# A minibinder against a bacterial DNA repair methyltransferase

The starting design is a 92-residue minibinder that rests two of its helices on a bacterial methylated-DNA--protein-cysteine methyltransferase. All structures here are computed, and the changes in binding come from a model's judgement of those predicted interfaces, with nothing measured.

Target sequence: MKSLYTVMPSPLGAVTIQANDQGLLGIWFETCTTKPDDLGERDDQHAVLSQTVTQLEEYFSGLRNEFDLPLAATGTDFQTQVWHALTTIPYGETWSYQDLANAIGNPKAVRAVGLANGKNPISIVVPCHRVIGKSGKLTGYAGGVERKQRLLALEKGSPL

Starting binder sequence: MSSEKLRVVFDKNGNPVSLSYEEQAKAFKEIAKDPELREQLSLVLPKEVSFEELENIETKEEVKRIKKILKSPIQIDLLFEYGLEKIEEKNQ

Structure prediction before any mutation:
């Protein structure tokens, strides 16, 4: 399956977006630890990539709260369960890692859920930034603590 | 200074903590010693990561080997943070 990518600017730095024929594979800030080395070919005109750019521009501007994009990221069954549950966290809300573990029906797996959350390949659209550790701890976000804080503030009504 | 000598992670309160290779080894040992944490981590860690190896880890070379298997810096940092939490619990 051929991978295609594009890069867009954002108030939080450059964003790389990757897709294939099935949908989105990833969205990464420049310093994200989950970004792969081989992105495939650049194609700024690909339909899914251009749709994603548009929706992210609207999101960063505070004009979009939900995404309508095909998702095609793959992982283990456990990772996929966690990433799916993340998509159910409403804009402007936060969950604990315990809430996320409960949501996938595995309440004992809080730390495993934390690791799976940190492996999320699709920043923002799969909203791993909406999960907060005990006592409000923000670590475990692949885009970094500062970006996580700014995304949460945006979702509370503070412009970037 | 080599980035391999010091690694910055965050404690449960969000404060930065720098870990030497000795402290990284101790963190790996602590996650391997906790039965509940081992059970959770078996859901997500690569099968090449042996908890028996982690429990007995001592040298810089052993730490580097585990990090090479894990590959992901965020996964590595989270494991160190979980180990640090266990160390802090024992010091209570």
């Amino acid at each position: 399956m051929k991978s295609l990518y594009t890069v867009m600017p954002s108030p939080l730095g450059a964003v790389t977006i990757q897709a294939n024929d099935q949908g989105l594979l990833g969205i990464w800030f420049e310093t994200c630890t989950t970004k792969p080395d081989d992105l495939g070919e650049r194609d700024d005109q690909h339909a899914v990539l251009s749709q994603t750019v548009t929706q992210l521009e609207e999101y960063f501007s505070g004009l979009r709260n939900e995404f309508d994009l095909p998702l095609a990221a793959t992982g283990t069954d456990f990772q996929t369960q966690v990433w799916h549950a993340l998509t159910t966290i409403p804009y402007g809300e936060t969950w604990s890692y315990q809430d996320l573990a409960n949501a996938i029906g595995n309440p004992k797996a809080v730390r495993a859920v934390g690791l799976a959350n940190g492996k999320n390949p699709i920043s923002i659209v799969v909203p791993c930034h909406r999960v907060i550790g005990k006592s409000g701890k923000l670590t475990g976000y692949a885009g970094g603590v500062e970006r996580k804080q700014r995304l949460l503030a945006l979702e509370k009504g503070s412009p970037l | 200074m080599s980035s391999e000598k010091l690694r910055v992670v965050f404690d449960k309160n969000g404060n930065p903590v720098s870990l030497s290779y000795e402290e990284q080894a101790k963190a790996f040992k602590e996650i391997a010693k906790d039965p509940e944490l081992r059970e959770q981590l078996s859901l997500v860690l690569p099968k090449e990561v042996s908890f028996e190896e982690l429990e007995n880890i001592e040298t810089k070379e052993e730490v580097k080997r585990i990090k090479k298997i894990l590959k992901s810096p965020i996964q590595i940092d989270l494991l160190f943070e979980y180990g640090l939490e266990k160390i802090e619990e024992k010091n209570q």

The binder's helices 2 and 5 meet over the target helix bearing R111 and L115. Helix 2 also reaches the target's F78, while helix 5 extends to loops carrying the target's T33, K137 and G140. Each candidate makes one replacement in the incumbent, the best design so far, and is compared with it.

## Helix 5 over the target helix

The first candidate, L78E, replaces a binder leucine that lies against the target's L115. The way I read the prediction, this is a loss for binding, and the starting design stays. The model finds no reliable placement for the candidate. A likely reason is that a carboxylate pressed against leucine gives up water without gaining a polar partner.

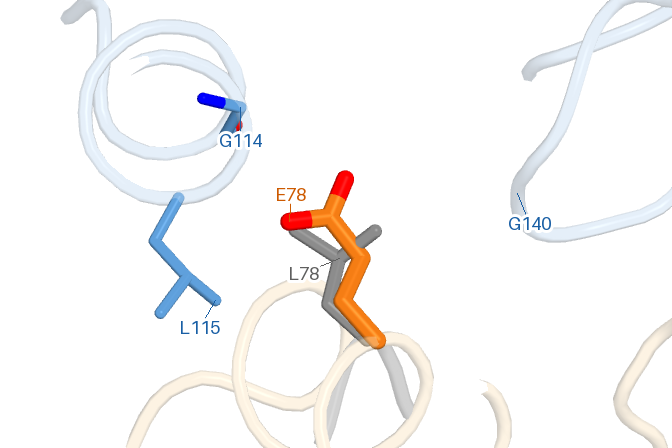
L78E near the target's G114, L115 and G140, with the old side chain gray, the new one orange and target residues blue. Each close-up shows one of several predicted models, with close polar atoms joined by dashes; the text follows the consensus of the predictions, so the two can differ.

Y82F alters a binder tyrosine that touches the target's R111 and L115 and hydrogen-bonds to the R111 backbone. With this replacement, the predicted interaction is essentially undisturbed, and the incumbent stays. Phenylalanine keeps the packing on both residues but loses the hydrogen bond, and the binder's I74 slips off the target's G140. The ring therefore seems to matter more than its hydroxyl.

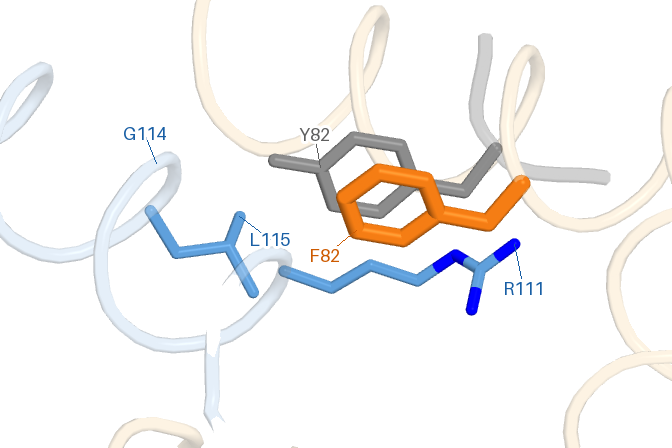
Y82F beside the target's R111, G114 and L115.

## Helix 2 and the loop after it

E39K reverses the charge at a helix 2 position that has no lasting contact with the target. The computed verdict is neutral for binding, so the replacement is not kept. Lysine finds no steady partner either, which probably explains why the sign of the charge matters so little here.

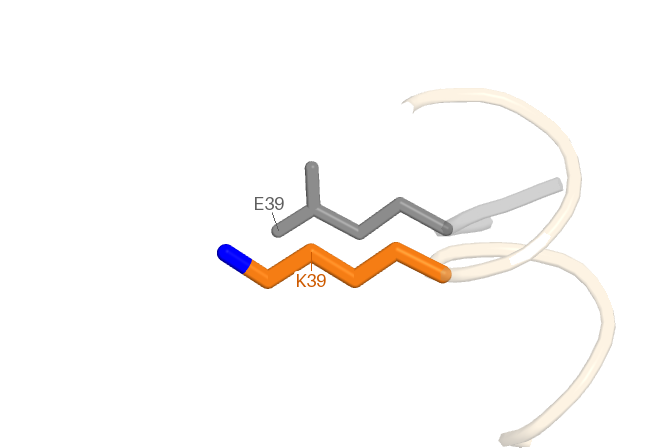
E39K, with no target residue near enough to be drawn.

L45W enlarges a binder loop residue that only grazes the target's L115. Relative to the incumbent, predicted binding persists about unchanged, and leucine stays. The tryptophan makes no consistent contact, though its neighbours shift. The binder's L78 picks up the target's G114, and its E81 touches T139 while losing a salt bridge to K137. Binder Q40 loses its hydrogen bond to the target's A112 backbone, and binder I74 leaves G140. These changes may roughly cancel.

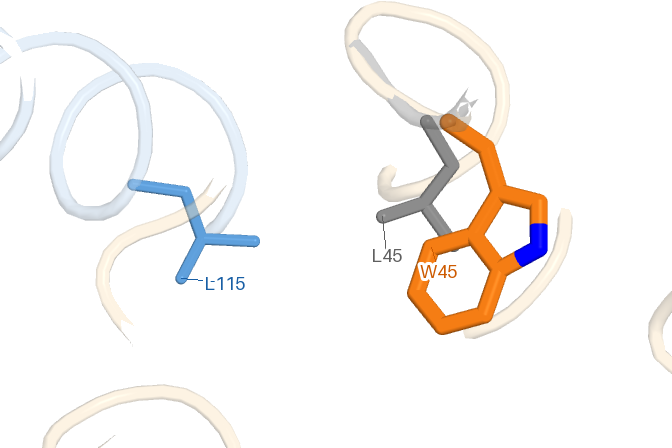
L45W next to the target's L115.

## Around the target's R111 and L115

Y82E puts an acid in place of the binder ring that lies across the target's R111 and L115. As I see the modelled result, it is a large loss for binding, and it is set aside. No dependable pose emerges. A nearby arginine might seem to invite glutamate, but the replacement removes a broad packing surface and probably brings charge too close to L115.

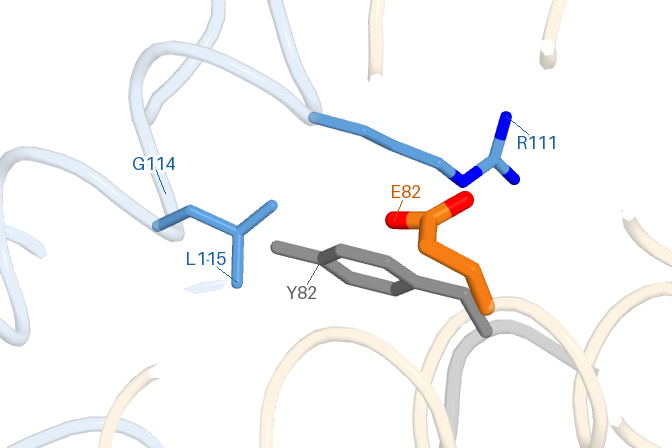
Y82E laid onto the earlier design's pose, with the target's R111, G114 and L115.

L41D changes a helix 2 leucine that also rests on the target's L115. Because of this replacement, the predicted interaction is severely undermined, and the incumbent stands. The model cannot settle on a bound arrangement. Aspartate is short, charged and a poor helix former, so it may both spoil the hydrophobic cover over L115 and unsettle helix 2.

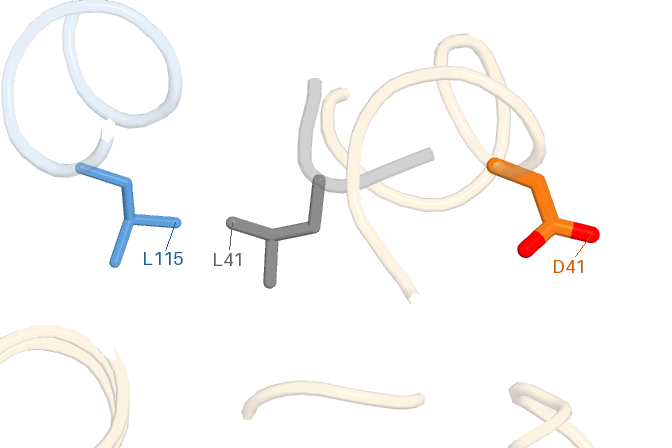
L41D laid onto the earlier design's pose, beside the target's L115.

E85K replaces the helix 5 glutamate that forms a salt bridge with the target's R111. The modelled verdict is destabilizing for binding, so glutamate stays. The candidate has no trustworthy pose. Lysine presumably turns an attraction into a repulsion. Compare E39K, where the same charge reversal happens at a position without a partner.

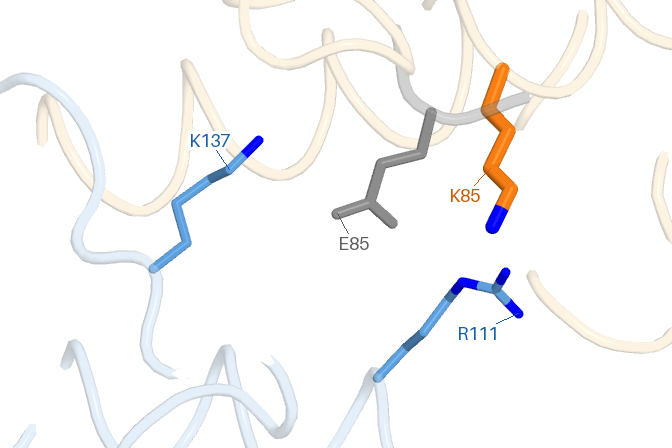
E85K with the target's R111 and K137.

Y82T swaps the binder tyrosine over the target's R111 and L115 for a small, uncharged residue. Against the incumbent, computed binding deteriorates, and the candidate is dropped. Its placement is uncertain. Threonine has a hydroxyl, but it is probably too short to reproduce either the ring's packing or its hydrogen bond, and its branching is unfavorable in helices. Unwanted charge cannot be the whole story at this position.

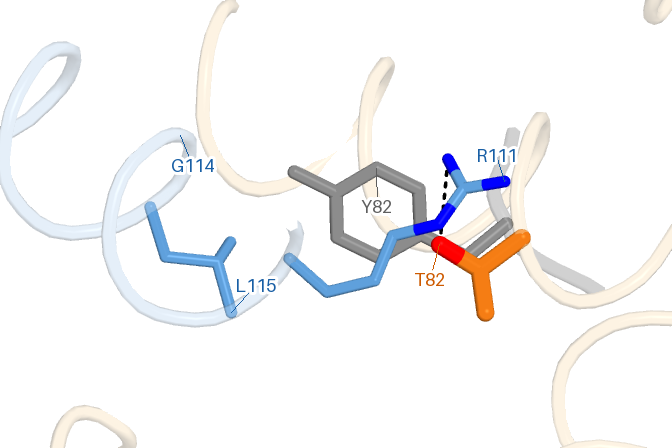
Y82T near the target's R111, G114 and L115.

E85W trades the binder's salt bridge to the target's R111 for a large aromatic side chain. To my eye, the prediction shows a loss for binding, and the incumbent holds. The model offers no convincing complex. Tryptophan can stack against arginine in other settings, but here both a neutral and a positive replacement fare worse, suggesting that the negative charge itself is useful.

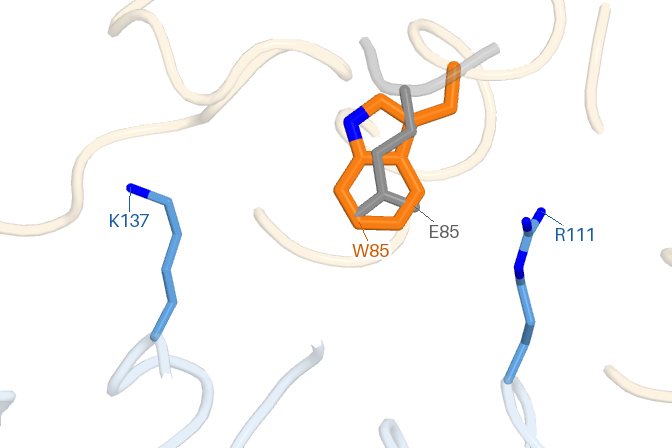
E85W with the target's R111 and K137.

Y82P places proline within helix 5, where tyrosine covers the target's R111 and L115. Owing to this change, the modelled interaction is badly undermined, and tyrosine remains. No reliable pose is found. Besides removing the aromatic surface, proline lacks the backbone NH that a helix needs, so it may distort the segment carrying several other interface residues.

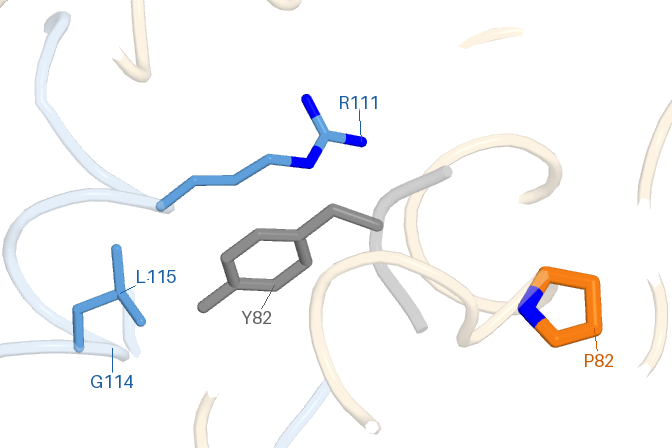
Y82P laid onto the earlier design's pose, with the target's R111, G114 and L115.

## Helix 5 from the target's loops inward

I74V shortens a binder side chain near the start of helix 5 that touches the target's G140. The predicted verdict is stabilizing for binding, and this candidate becomes the incumbent. Valine keeps the G140 contact, while the binder's F10, in strand 1, gains a backbone hydrogen bond to the target's K137. Glycine has no side chain, so the binder meets the target's main chain here. One carbon fewer may let it settle closer to that loop.

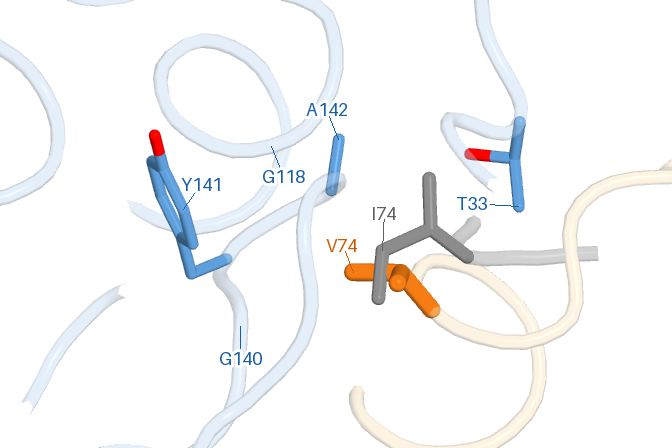
I74V among the target's T33, G118, G140, Y141 and A142.

Y82D, made with I74V in place, again replaces the binder tyrosine that contacts the target's R111 and L115. Compared with the new incumbent, expected binding deteriorates sharply, and the replacement is discarded. The model gives no credible pose. Like glutamate, aspartate probably leaves the packing surface uncovered and puts charge beside a leucine. Of the replacements tried here, only the one that keeps an aromatic ring holds its ground.

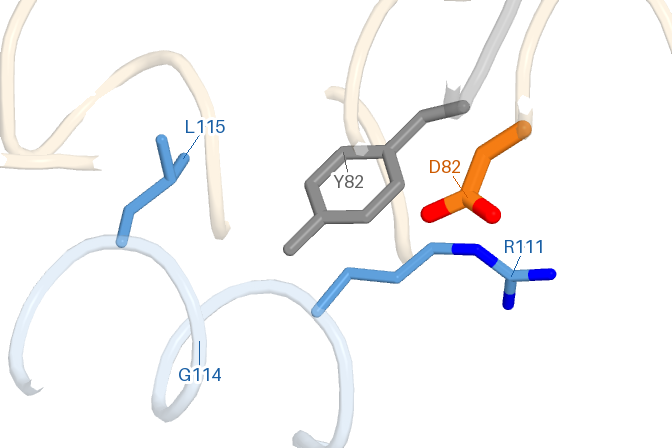
Y82D laid onto the earlier design's pose, with the target's R111, G114 and L115.

P73S changes the binder proline at the start of helix 5, which leans on the target's T33. My reading of the prediction is a gain for binding, and the incumbent now carries both I74V and P73S. Serine makes a backbone hydrogen bond to T33, as does the binder's K71, and binder V74 now reaches the target's G118. Removing the proline ring frees a backbone NH and relaxes the local geometry, which plausibly lets this segment pair with the target loop.

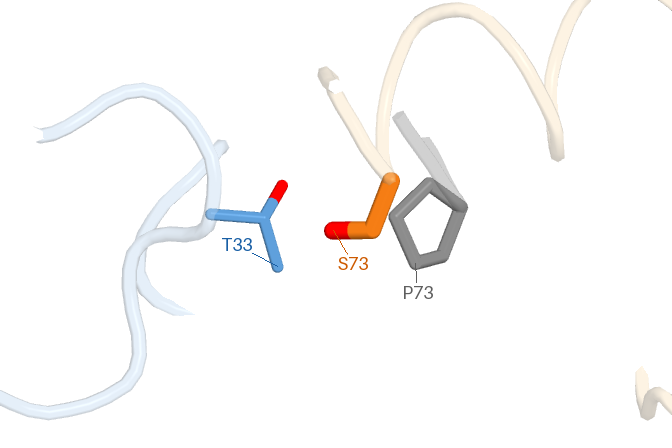
P73S beside the target's T33.

L78N replaces a binder leucine that, in this incumbent, nestles against the target's G114, L115 and G140. As a result, the computed interaction is greatly undermined, and leucine stays. The candidate cannot be placed with confidence. Asparagine is close to leucine in size and has no charge, so together with L78E it suggests that this spot needs a nonpolar surface.

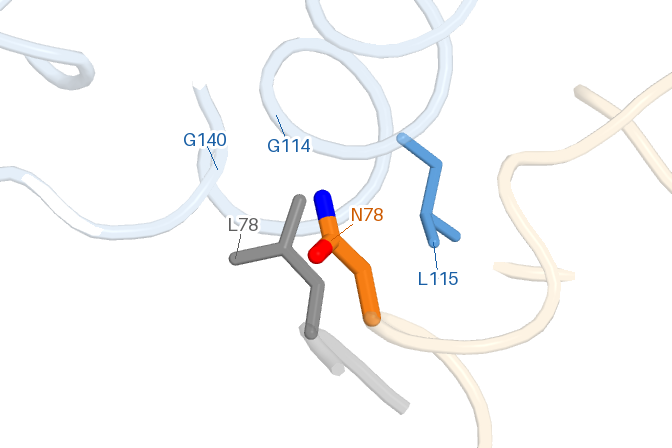
L78N with the target's G114, L115 and G140.

## Along the target helix from V110 to L115

Q40E changes a helix 2 glutamine that touches the target's A109 and R111 and hydrogen-bonds to the backbone of K108, V110, R111 and A112. The computed verdict is stabilizing for binding, so Q40E joins I74V and P73S in the incumbent. Glutamate loses the bond to K108, keeps the others and adds packing on A112, while the binder's L41 gains contact with R111.

The target's V110 through A112 form the first turn of a helix, where backbone NH groups lack their usual partners. A carboxylate can accept hydrogen bonds from them and suits the partial positive charge at that end, so it probably caps the helix better than an amide does.

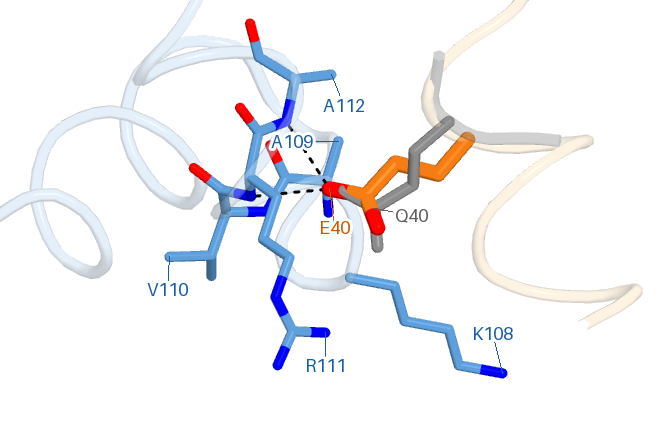
Q40E with the target's K108, A109, V110, R111 and A112.

L79A trims a helix 5 leucine that sits against the target's L115. Relative to the incumbent, predicted binding deteriorates steeply, and the replacement is not adopted. No well-defined pose results. Alanine is nonpolar and favors helices, so the likely problem is lost bulk, either against L115 or within the binder's own packing.

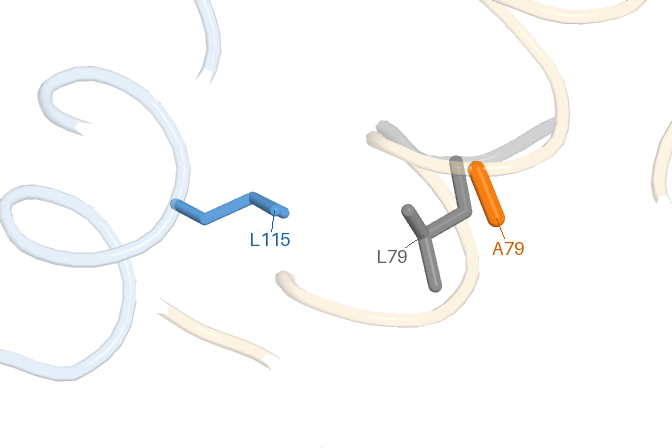
L79A laid onto the earlier design's pose, beside the target's L115.

## The whole interface

The best design overall carries Q40E, P73S and I74V. It is predicted to bind far better than the starting design, and its modelled interface is confident.

Final binder sequence: MSSEKLRVVFDKNGNPVSLSYEEQAKAFKEIAKDPELREELSLVLPKEVSFEELENIETKEEVKRIKKILKSSVQIDLLFEYGLEKIEEKNQ

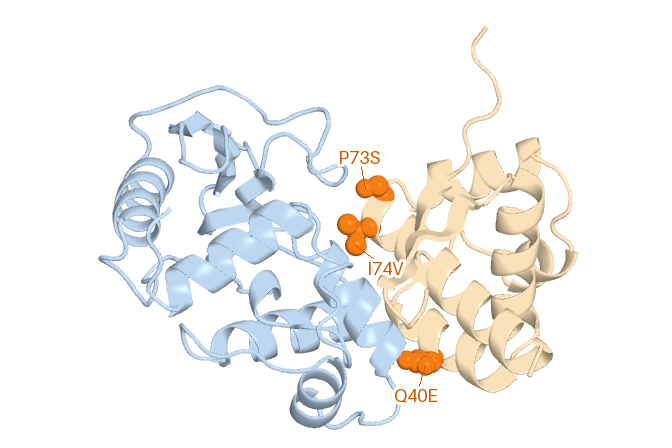
The final complex, with the target pale blue, the binder pale orange and the side chains that differ from the start shown as orange spheres.

The predictions favor a hydrophobic cluster around the target's L115 and R111, with leucines at binder positions 41, 78 and 79 and an aromatic ring, tyrosine or phenylalanine, at 82. The binder's L43 and V44 extend this surface to the target's F78, and its Q75 bonds to the L115 backbone, though those positions are untested.

They also favor acids with specific partners: binder E40 at the exposed start of the target helix, and binder E85 paired with R111. Against the target's loops, they prefer small residues, with valine at binder position 74 beside G118 and G140, and serine at 73 bonding to T33.

The changes to avoid, on these predictions, are polar or undersized side chains in the hydrophobic cluster, proline in the middle of helix 5, and removal of the negative charge at binder position 85. Reversing the charge at binder position 39 or adding bulk at 45, both outside the close-packed interface, is expected to make little difference.